Substitutions in an antibody Fv modelled against ribosomal protein bS6

The target is small ribosomal subunit protein bS6 from Endomicrobiia.

Target sequence: MNYESIFIISPEVPAEKIEELTTKAVKIIEDSKGTFKMSQQFGKKRFAYPINKLREGSYVYTEFSGNGETVNALESFFKFNDLIVRFLTVKIEKKKVVAKKTAKSEPQAAKTTNDKGEIK

Starting Fv, numbered sequentially along each chain: VH: EVQLVESGGGLIQPGGSLRLSCSASEFTISDHNMTWVRQAPGKGLEWVSIILKNGDISYADSVKGRFSISRDDSRNTLYLQMNSLRAEDTAVYYCARIKSESPNKNSNGGFDIWGQGTMVTVSS VL: QSALTQPPSASGSPGQSVTISCTGTRSGRGVVDEVSWYQQHPGKAPKLIISENSSRPSGVPARFSGSKSGNRASLTVSGLQTEDEADYYCSSIVYGKMALVFGTGTKVTVL

Predicted structure:
Amino acid sequence: MNYESIFIISPEVPAEKIEELTTKAVKIIEDSKGTFKMSQQFGKKRFAYPINKLREGSYVYTEFSGNGETVNALESFFKFNDLIVRFLTVKIEKKKVVAKKTAKSEPQAAKTTNDKGEIK
Amino acid sequence: EVQLVESGGGLIQPGGSLRLSCSASEFTISDHNMTWVRQAPGKGLEWVSIILKNGDISYADSVKGRFSISRDDSRNTLYLQMNSLRAEDTAVYYCARIKSESPNKNSNGGFDIWGQGTMVTVSS
Amino acid sequence: QSALTQPPSASGSPGQSVTISCTGTRSGRGVVDEVSWYQQHPGKAPKLIISENSSRPSGVPARFSGSKSGNRASLTVSGLQTEDEADYYCSSIVYGKMALVFGTGTKVTVL
């Protein structure tokens, strides 16, 4: 199963710490029977509406393969870490292998289900 | 300074119920992941329950269905409701704060603040 | 059902080094990583001495060091002092279950 996950980090977090958090996420994926494929920092983005009283956050995109155990472990890490404001993990279907969008738009946002944000 | 203080321990018969309290000073409990850890006399540390900042809760298998963790933000207090107590629940119960990850590189995880413990004895 | 095993005891003379292992099984969900170490003197609450495998909190002496390789974490106490006589526990997070686990504990004796 192929997955993509986007997570949003508090805007005050510097790039070195963002890389540290990403490295932890990759370790969790690989320790949970997954295989990391790629990650990309999209940088700081302004929200269309405030999320947790924040008007912006730093976006990180990841792509990996694995199973439900992998996704559960990764999302549990996101829930545990209070520097992570929001996250969304979706399964990639064959026809839609990784939407390679710039940091300005979120292809997964149009297909998100439990995201309360009005992020475009 | 930054403190956690447990209370509510005591002697109880098997099958009984007891509610532990953990009061926080100089920090807000709802800003942190919080946990209960116990230690039977002469034994090691055993994790009991966690409540995450977002309200998600998890329990050790040994206490599921009998114990309930909660917090009261207005009183800045963490609770552990213990029902259907058994002799093997006899232990010192600690509450602990899980350190929030800081944006700077000096941040450390782990249980950085512990209370002094409160003793629960389950005996006939 | 803890997955973390420690030796029950370790000892050394003042000035020597003691190393304590913490090993997990990979059974069930979760892995041994993000290990923290706690020191507990008799009758006292545990105290955090190492977090994130190797990081020392402020106020912890530099003679305490931690490392991790594969499924094994280690705590080393170098320059052993009499006040280092205590019980030591490792701990890790099992993210798939959102569960915490402690090691079985190691009693360190200073000879």

All structures and binding outcomes described here are computed predictions, not measurements.

The first design, light-chain Gly96Ser in CDR-L3, ranks far higher than the starting Fv. Glycine only grazes target Asn72, Ala73 and Ser76, whereas serine packs against Ala73. A small side chain probably fills space against this helix, and may also steady the loop. This design becomes the incumbent, the best so far and the basis for subsequent substitutions.

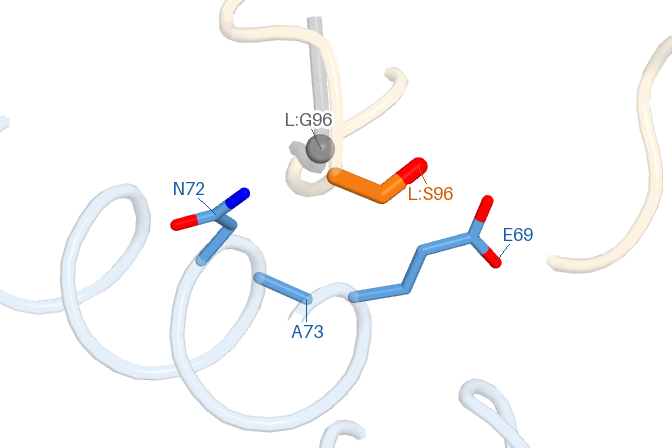
Light-chain Gly96Ser near target Glu69, Asn72 and Ala73, with the old side chain gray, the new one orange and target residues blue. Each close-up shows one of several predicted models, with close polar atoms joined by dashes; some don't hold up in repeat predictions, and the text doesn't count them.

Light-chain Ile93Leu, also in CDR-L3, is predicted to impair binding. Both isomers pack against target Phe80, but with leucine, heavy-chain Asn33 loses its hydrogen bond to the Phe80 backbone, and heavy-chain Glu101 its packing and salt bridge with target Lys17. Heavy-chain Lys53 gains a salt bridge to target Asp82. Moving the side-chain branch may disturb the fit around Phe80, and isoleucine stays.

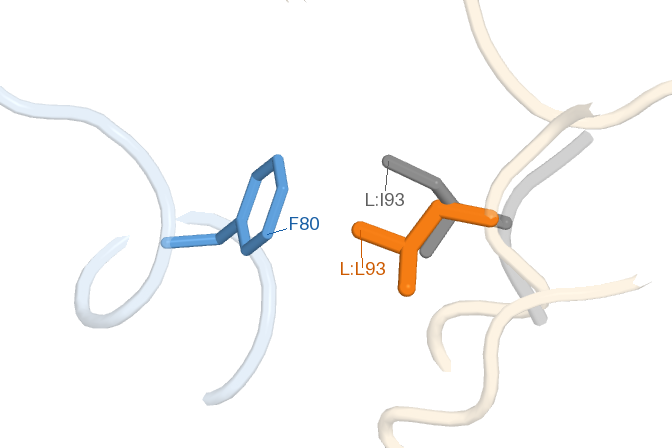
Light-chain Ile93Leu beside target Phe80.

Heavy-chain Glu101Phe in CDR-H3 leaves predicted affinity about the same. Glutamate forms salt bridges with target Lys17 and Lys24 and a hydrogen bond with Asn81. Phenylalanine gives these up, keeps the packing on Asn81 and Leu83 and reaches Phe80, which light-chain Leu100 ceases to contact. Nonpolar packing appears to compensate for the polar interactions, but with no net gain the incumbent keeps glutamate.

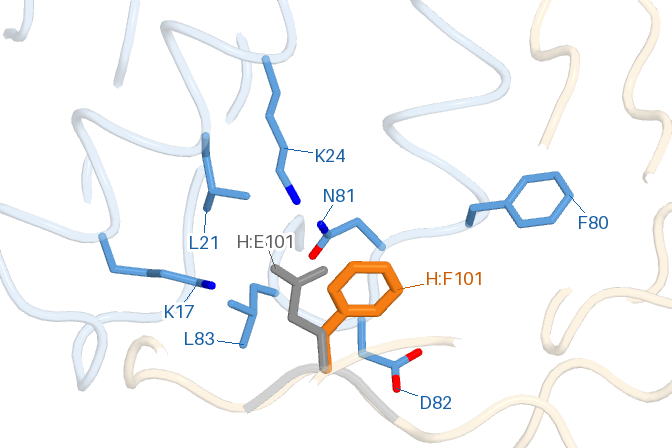
Heavy-chain Glu101Phe among target Lys17, Leu21, Lys24, Phe80, Asn81, Asp82 and Leu83.

Heavy-chain Asn33Trp in CDR-H1 is predicted to destabilize the complex severely. The hydrogen bond to the backbone of target Phe80 gives way to packing on that residue, and the pose shifts. Heavy-chain Leu52 and Asp56 lose their packing and salt bridge, respectively, with target Lys79. Heavy-chain Ser100 loses its hydrogen bond to target Asp82, which pairs with heavy-chain Lys53 instead. The indole seems too bulky for a site suited to a compact polar group, so asparagine remains.

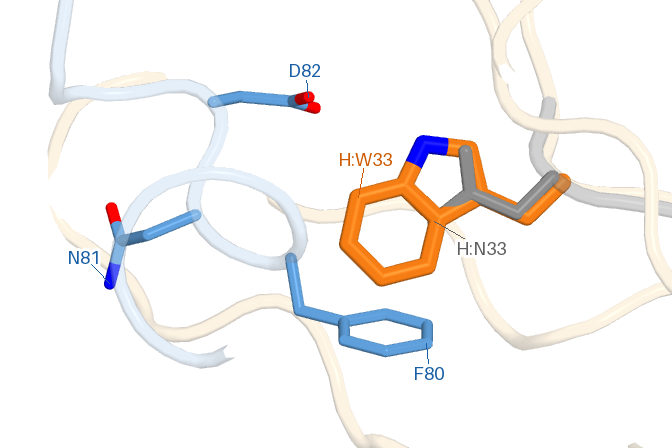
Heavy-chain Asn33Trp near target Phe80, Asn81 and Asp82, with the old binder superposed on the new pose.

With heavy-chain Ser102Ile in CDR-H3, predicted affinity is lower. Serine lies in marginal contact with target Lys17 and Leu83, and isoleucine finds no stable partner. The neighbouring Glu101 gains a backbone hydrogen bond to target Asp82 but loses its packing on Lys17 and salt bridge to Lys24, while light-chain Ser96 leaves target Ala73. The branched side chain may reshape the loop while burying nothing useful, and it is not kept.

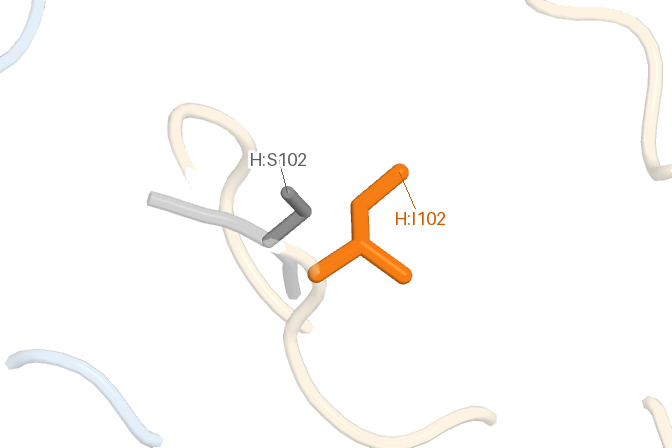
Heavy-chain Ser102Ile, with no target residue near enough to be drawn.

Heavy-chain Lys105Thr, further along CDR-H3, ranks level with the incumbent. Lysine only brushes target Lys17, while the threonine variant makes a backbone hydrogen bond to it. Such a bond needs no particular side chain, and it brings no evident benefit here. Lysine is retained.

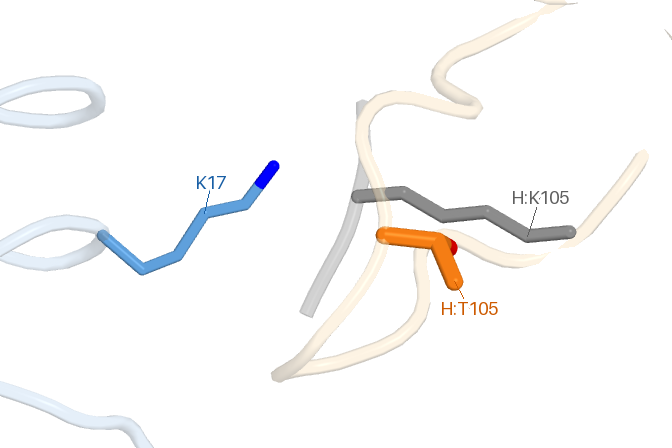
Heavy-chain Lys105Thr beside target Lys17.

Heavy-chain Pro103Val, in the same loop, has no clear effect on predicted binding. Proline packs on target Glu12, Val13 and Leu83, and valine preserves all but the Leu83 contact. Heavy-chain Glu101 gains packing on target Leu21 and heavy-chain Ser102 a backbone hydrogen bond to Lys17, while light-chain Leu100 loses target Phe80. Either compact nonpolar residue seems adequate, and proline stays.

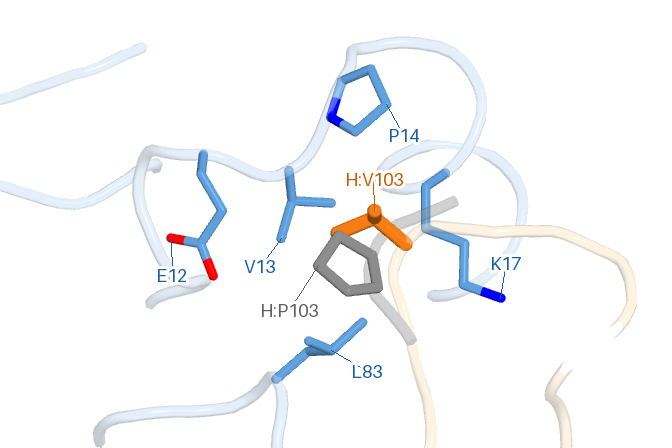
Heavy-chain Pro103Val near target Glu12, Val13, Pro14, Lys17 and Leu83.

Heavy-chain Lys105Gln leaves the ranking essentially unchanged. As with threonine, a glancing contact with target Lys17 becomes a backbone hydrogen bond. The similar standing of all three residues suggests that neither charge nor length matters much here, and the incumbent is unaltered.

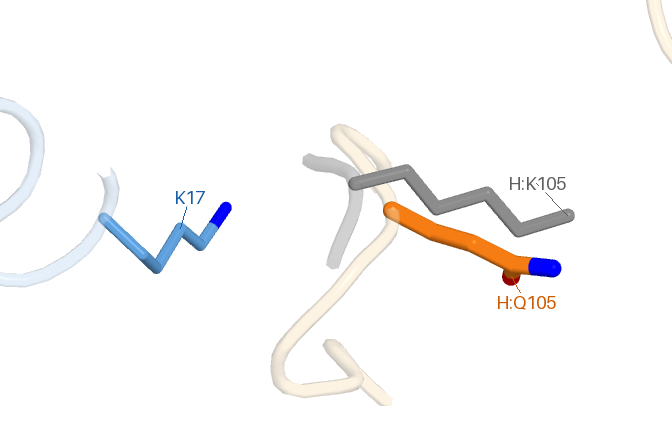
Heavy-chain Lys105Gln beside target Lys17.

Light-chain Ser96Asn ranks lower than the incumbent. Asparagine packs on target Ala73 just as serine does, so the contacts do not explain the difference. The larger amide may fit less comfortably against the helix, and serine is kept.

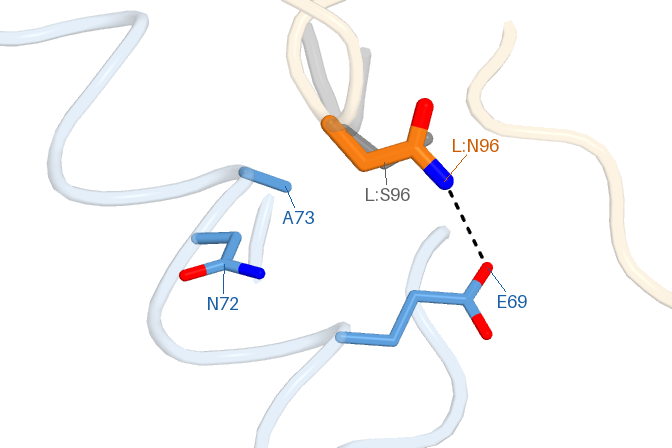
Light-chain Ser96Asn near target Glu69, Asn72 and Ala73.

Light-chain Tyr95Ser in CDR-L3 is predicted to impair binding drastically. Tyrosine packs on target Ile28, Ala73, Ser76, Phe77 and Phe80 and makes a backbone hydrogen bond with Ser76. With serine, the complex cannot be modelled with confidence, so its contacts are uncertain. The ring probably anchors the Fv on a largely hydrophobic patch that serine is too small to cover. Tyrosine remains.

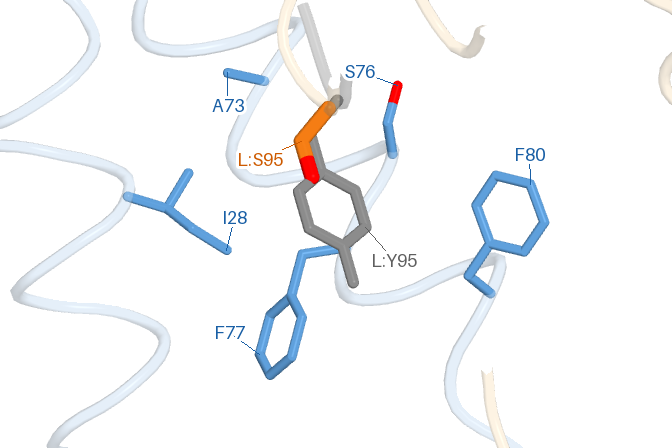
Light-chain Tyr95Ser with target Ile28, Ala73, Ser76, Phe77 and Phe80.

For light-chain Met98Tyr, also in CDR-L3, predicted affinity is much lower. Methionine packs on target Phe80, and tyrosine extends this to Ser76 and Lys79. Heavy-chain Lys53 also packs and forms a salt bridge with target Asp82, but heavy-chain Glu101 loses its packing on Lys17 and light-chain Ser96 its packing on Ala73. A rigid ring may displace the Fv where flexible methionine adapts, so broader local contact need not mean a better fit. The substitution is dropped.

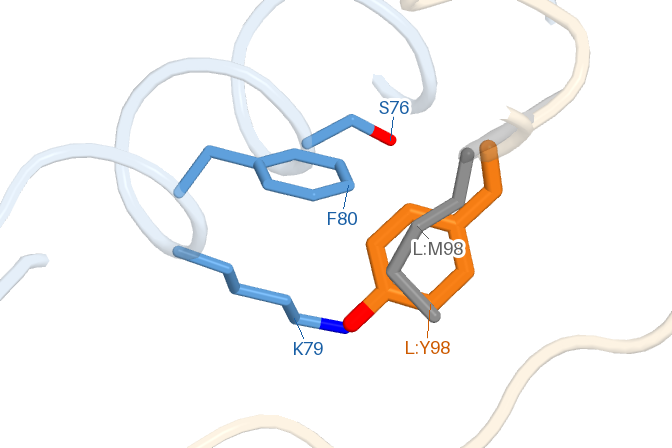
Light-chain Met98Tyr near target Ser76, Lys79 and Phe80.

Light-chain Ser96Leu is predicted to destabilize the complex. Packing moves from target Ala73 to Glu69, suggesting that leucine is too large for the space serine occupies and settles against an acidic residue instead. The incumbent stands.

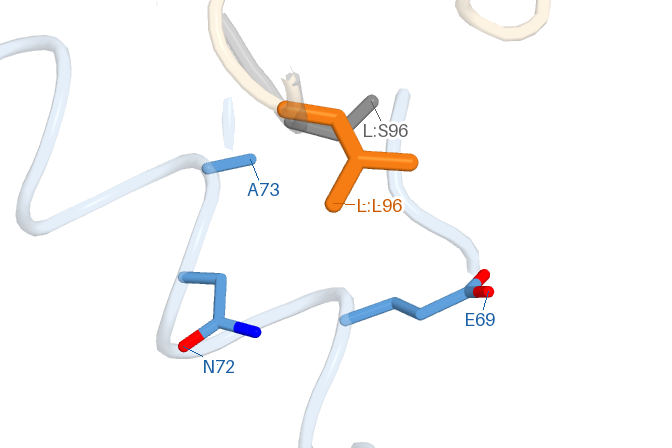
Light-chain Ser96Leu near target Glu69, Asn72 and Ala73.

Light-chain Ser96Arg ranks lower and is not carried forward. Arginine retains the packing on target Ala73 but forms no salt bridge with nearby Glu69. Since amide, aliphatic and basic replacements all fall below serine, as does glycine, the position appears to favor a side chain that is present but small.

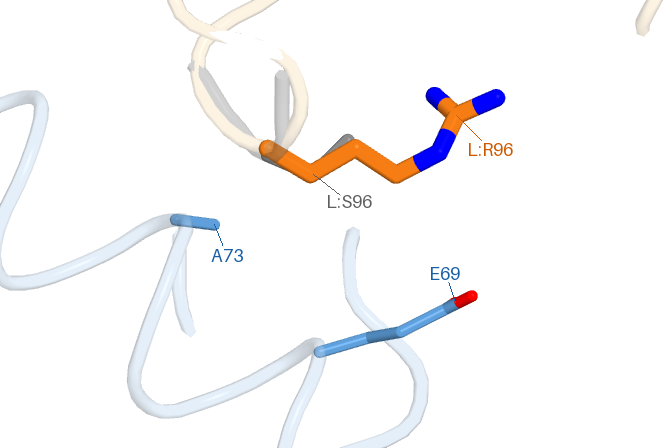
Light-chain Ser96Arg near target Glu69 and Ala73.

Heavy-chain Gly109Tyr in CDR-H3 is predicted to improve binding. Glycine has no persistent contact with the target, whereas tyrosine packs on Phe80 and hydrogen-bonds to Asn81. Light-chain Asp33 also gains a salt bridge to target Lys27. Tyrosine plausibly suits this spot because it offers a ring to the aromatic residue and a polar group to the adjacent amide. This design, which retains light-chain Ser96, becomes the incumbent.

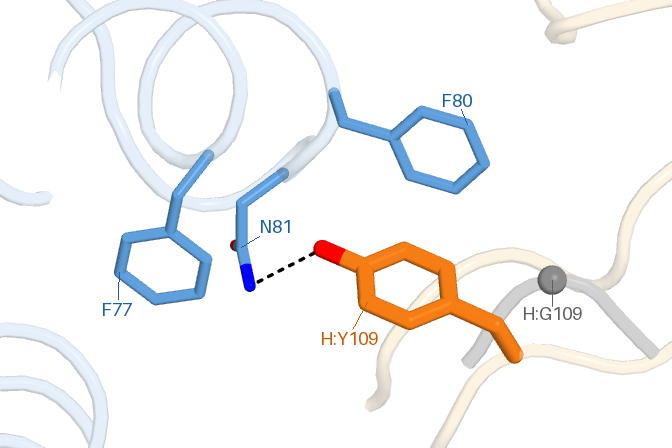
Heavy-chain Gly109Tyr near target Phe77, Phe80 and Asn81.

The adjacent substitution, heavy-chain Gly110Ile, ranks far lower than the new incumbent. Neither residue holds a contact with the target, so the effect is presumably indirect. Heavy-chain Asn33 loses its hydrogen bond to the target Phe80 backbone, and heavy-chain Glu101 its packing and salt bridge with Lys17. New contacts join heavy-chain Lys53 to target Asp82, heavy-chain Asn108 to target Phe80 and light-chain Val31 to target Asp31. Glycine may permit a loop conformation that isoleucine cannot adopt, and it is retained.

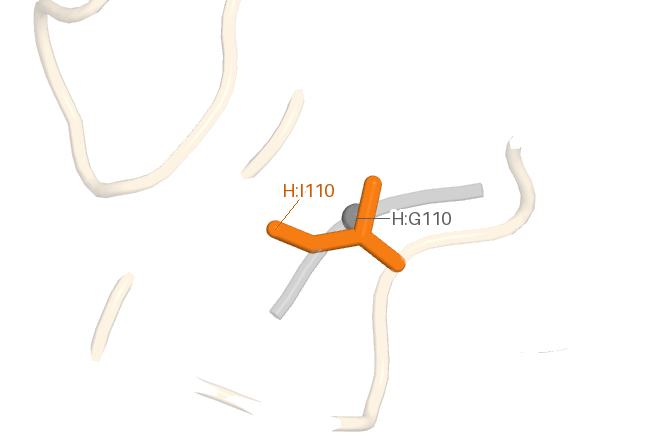
Heavy-chain Gly110Ile, with no target residue within drawing range.

The best design overall combines light-chain Gly96Ser with heavy-chain Gly109Tyr. It ranks far higher than the starting Fv, and its interface is predicted with confidence.

Final sequence: VH: EVQLVESGGGLIQPGGSLRLSCSASEFTISDHNMTWVRQAPGKGLEWVSIILKNGDISYADSVKGRFSISRDDSRNTLYLQMNSLRAEDTAVYYCARIKSESPNKNSNYGFDIWGQGTMVTVSS VL: QSALTQPPSASGSPGQSVTISCTGTRSGRGVVDEVSWYQQHPGKAPKLIISENSSRPSGVPARFSGSKSGNRASLTVSGLQTEDEADYYCSSIVYSKMALVFGTGTKVTVL

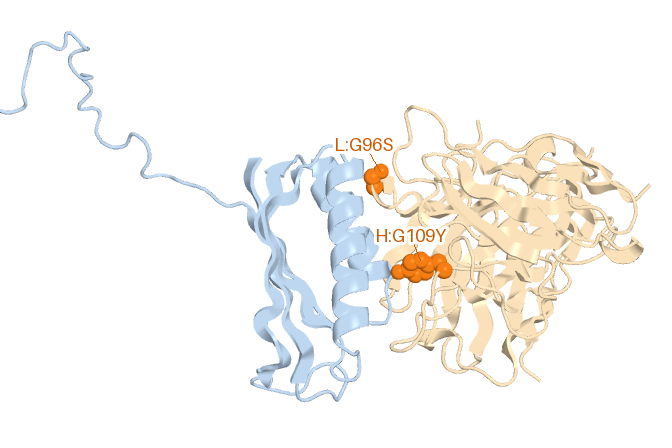
The whole final complex, with the target pale blue, the binder pale orange and side chains that differ from the start as orange spheres.

The predictions favor a binder that encloses target Phe80, here with heavy-chain Ile50, Leu52, Ile98 and Tyr109 and light-chain Ile93, Tyr95 and Leu100. The aromatic ring at light-chain 95 appears to be an anchor, and tyrosine at heavy-chain 109 adds both packing and a hydrogen bond. Around these, the preferred residues are a compact polar asparagine at heavy-chain 33, a small serine at light-chain 96, isoleucine at light-chain 93 and flexible methionine at light-chain 98. Acidic binder residues meet target Lys17, Lys24, Lys27 and Lys79, although heavy-chain 101 also accepts phenylalanine, and heavy-chain 103 and 105 tolerate the changes tried.

The predictions disfavor shrinking the light-chain Tyr95 anchor, adding bulk at heavy-chain 33 or light-chain 96 and 98, and placing isoleucine at heavy-chain 102 or 110, where the loop probably needs small residues. An added contact is not enough in itself: the salt bridge between heavy-chain Lys53 and target Asp82 is gained only in designs that rank lower. The favored substitutions add packing while preserving the surrounding fit.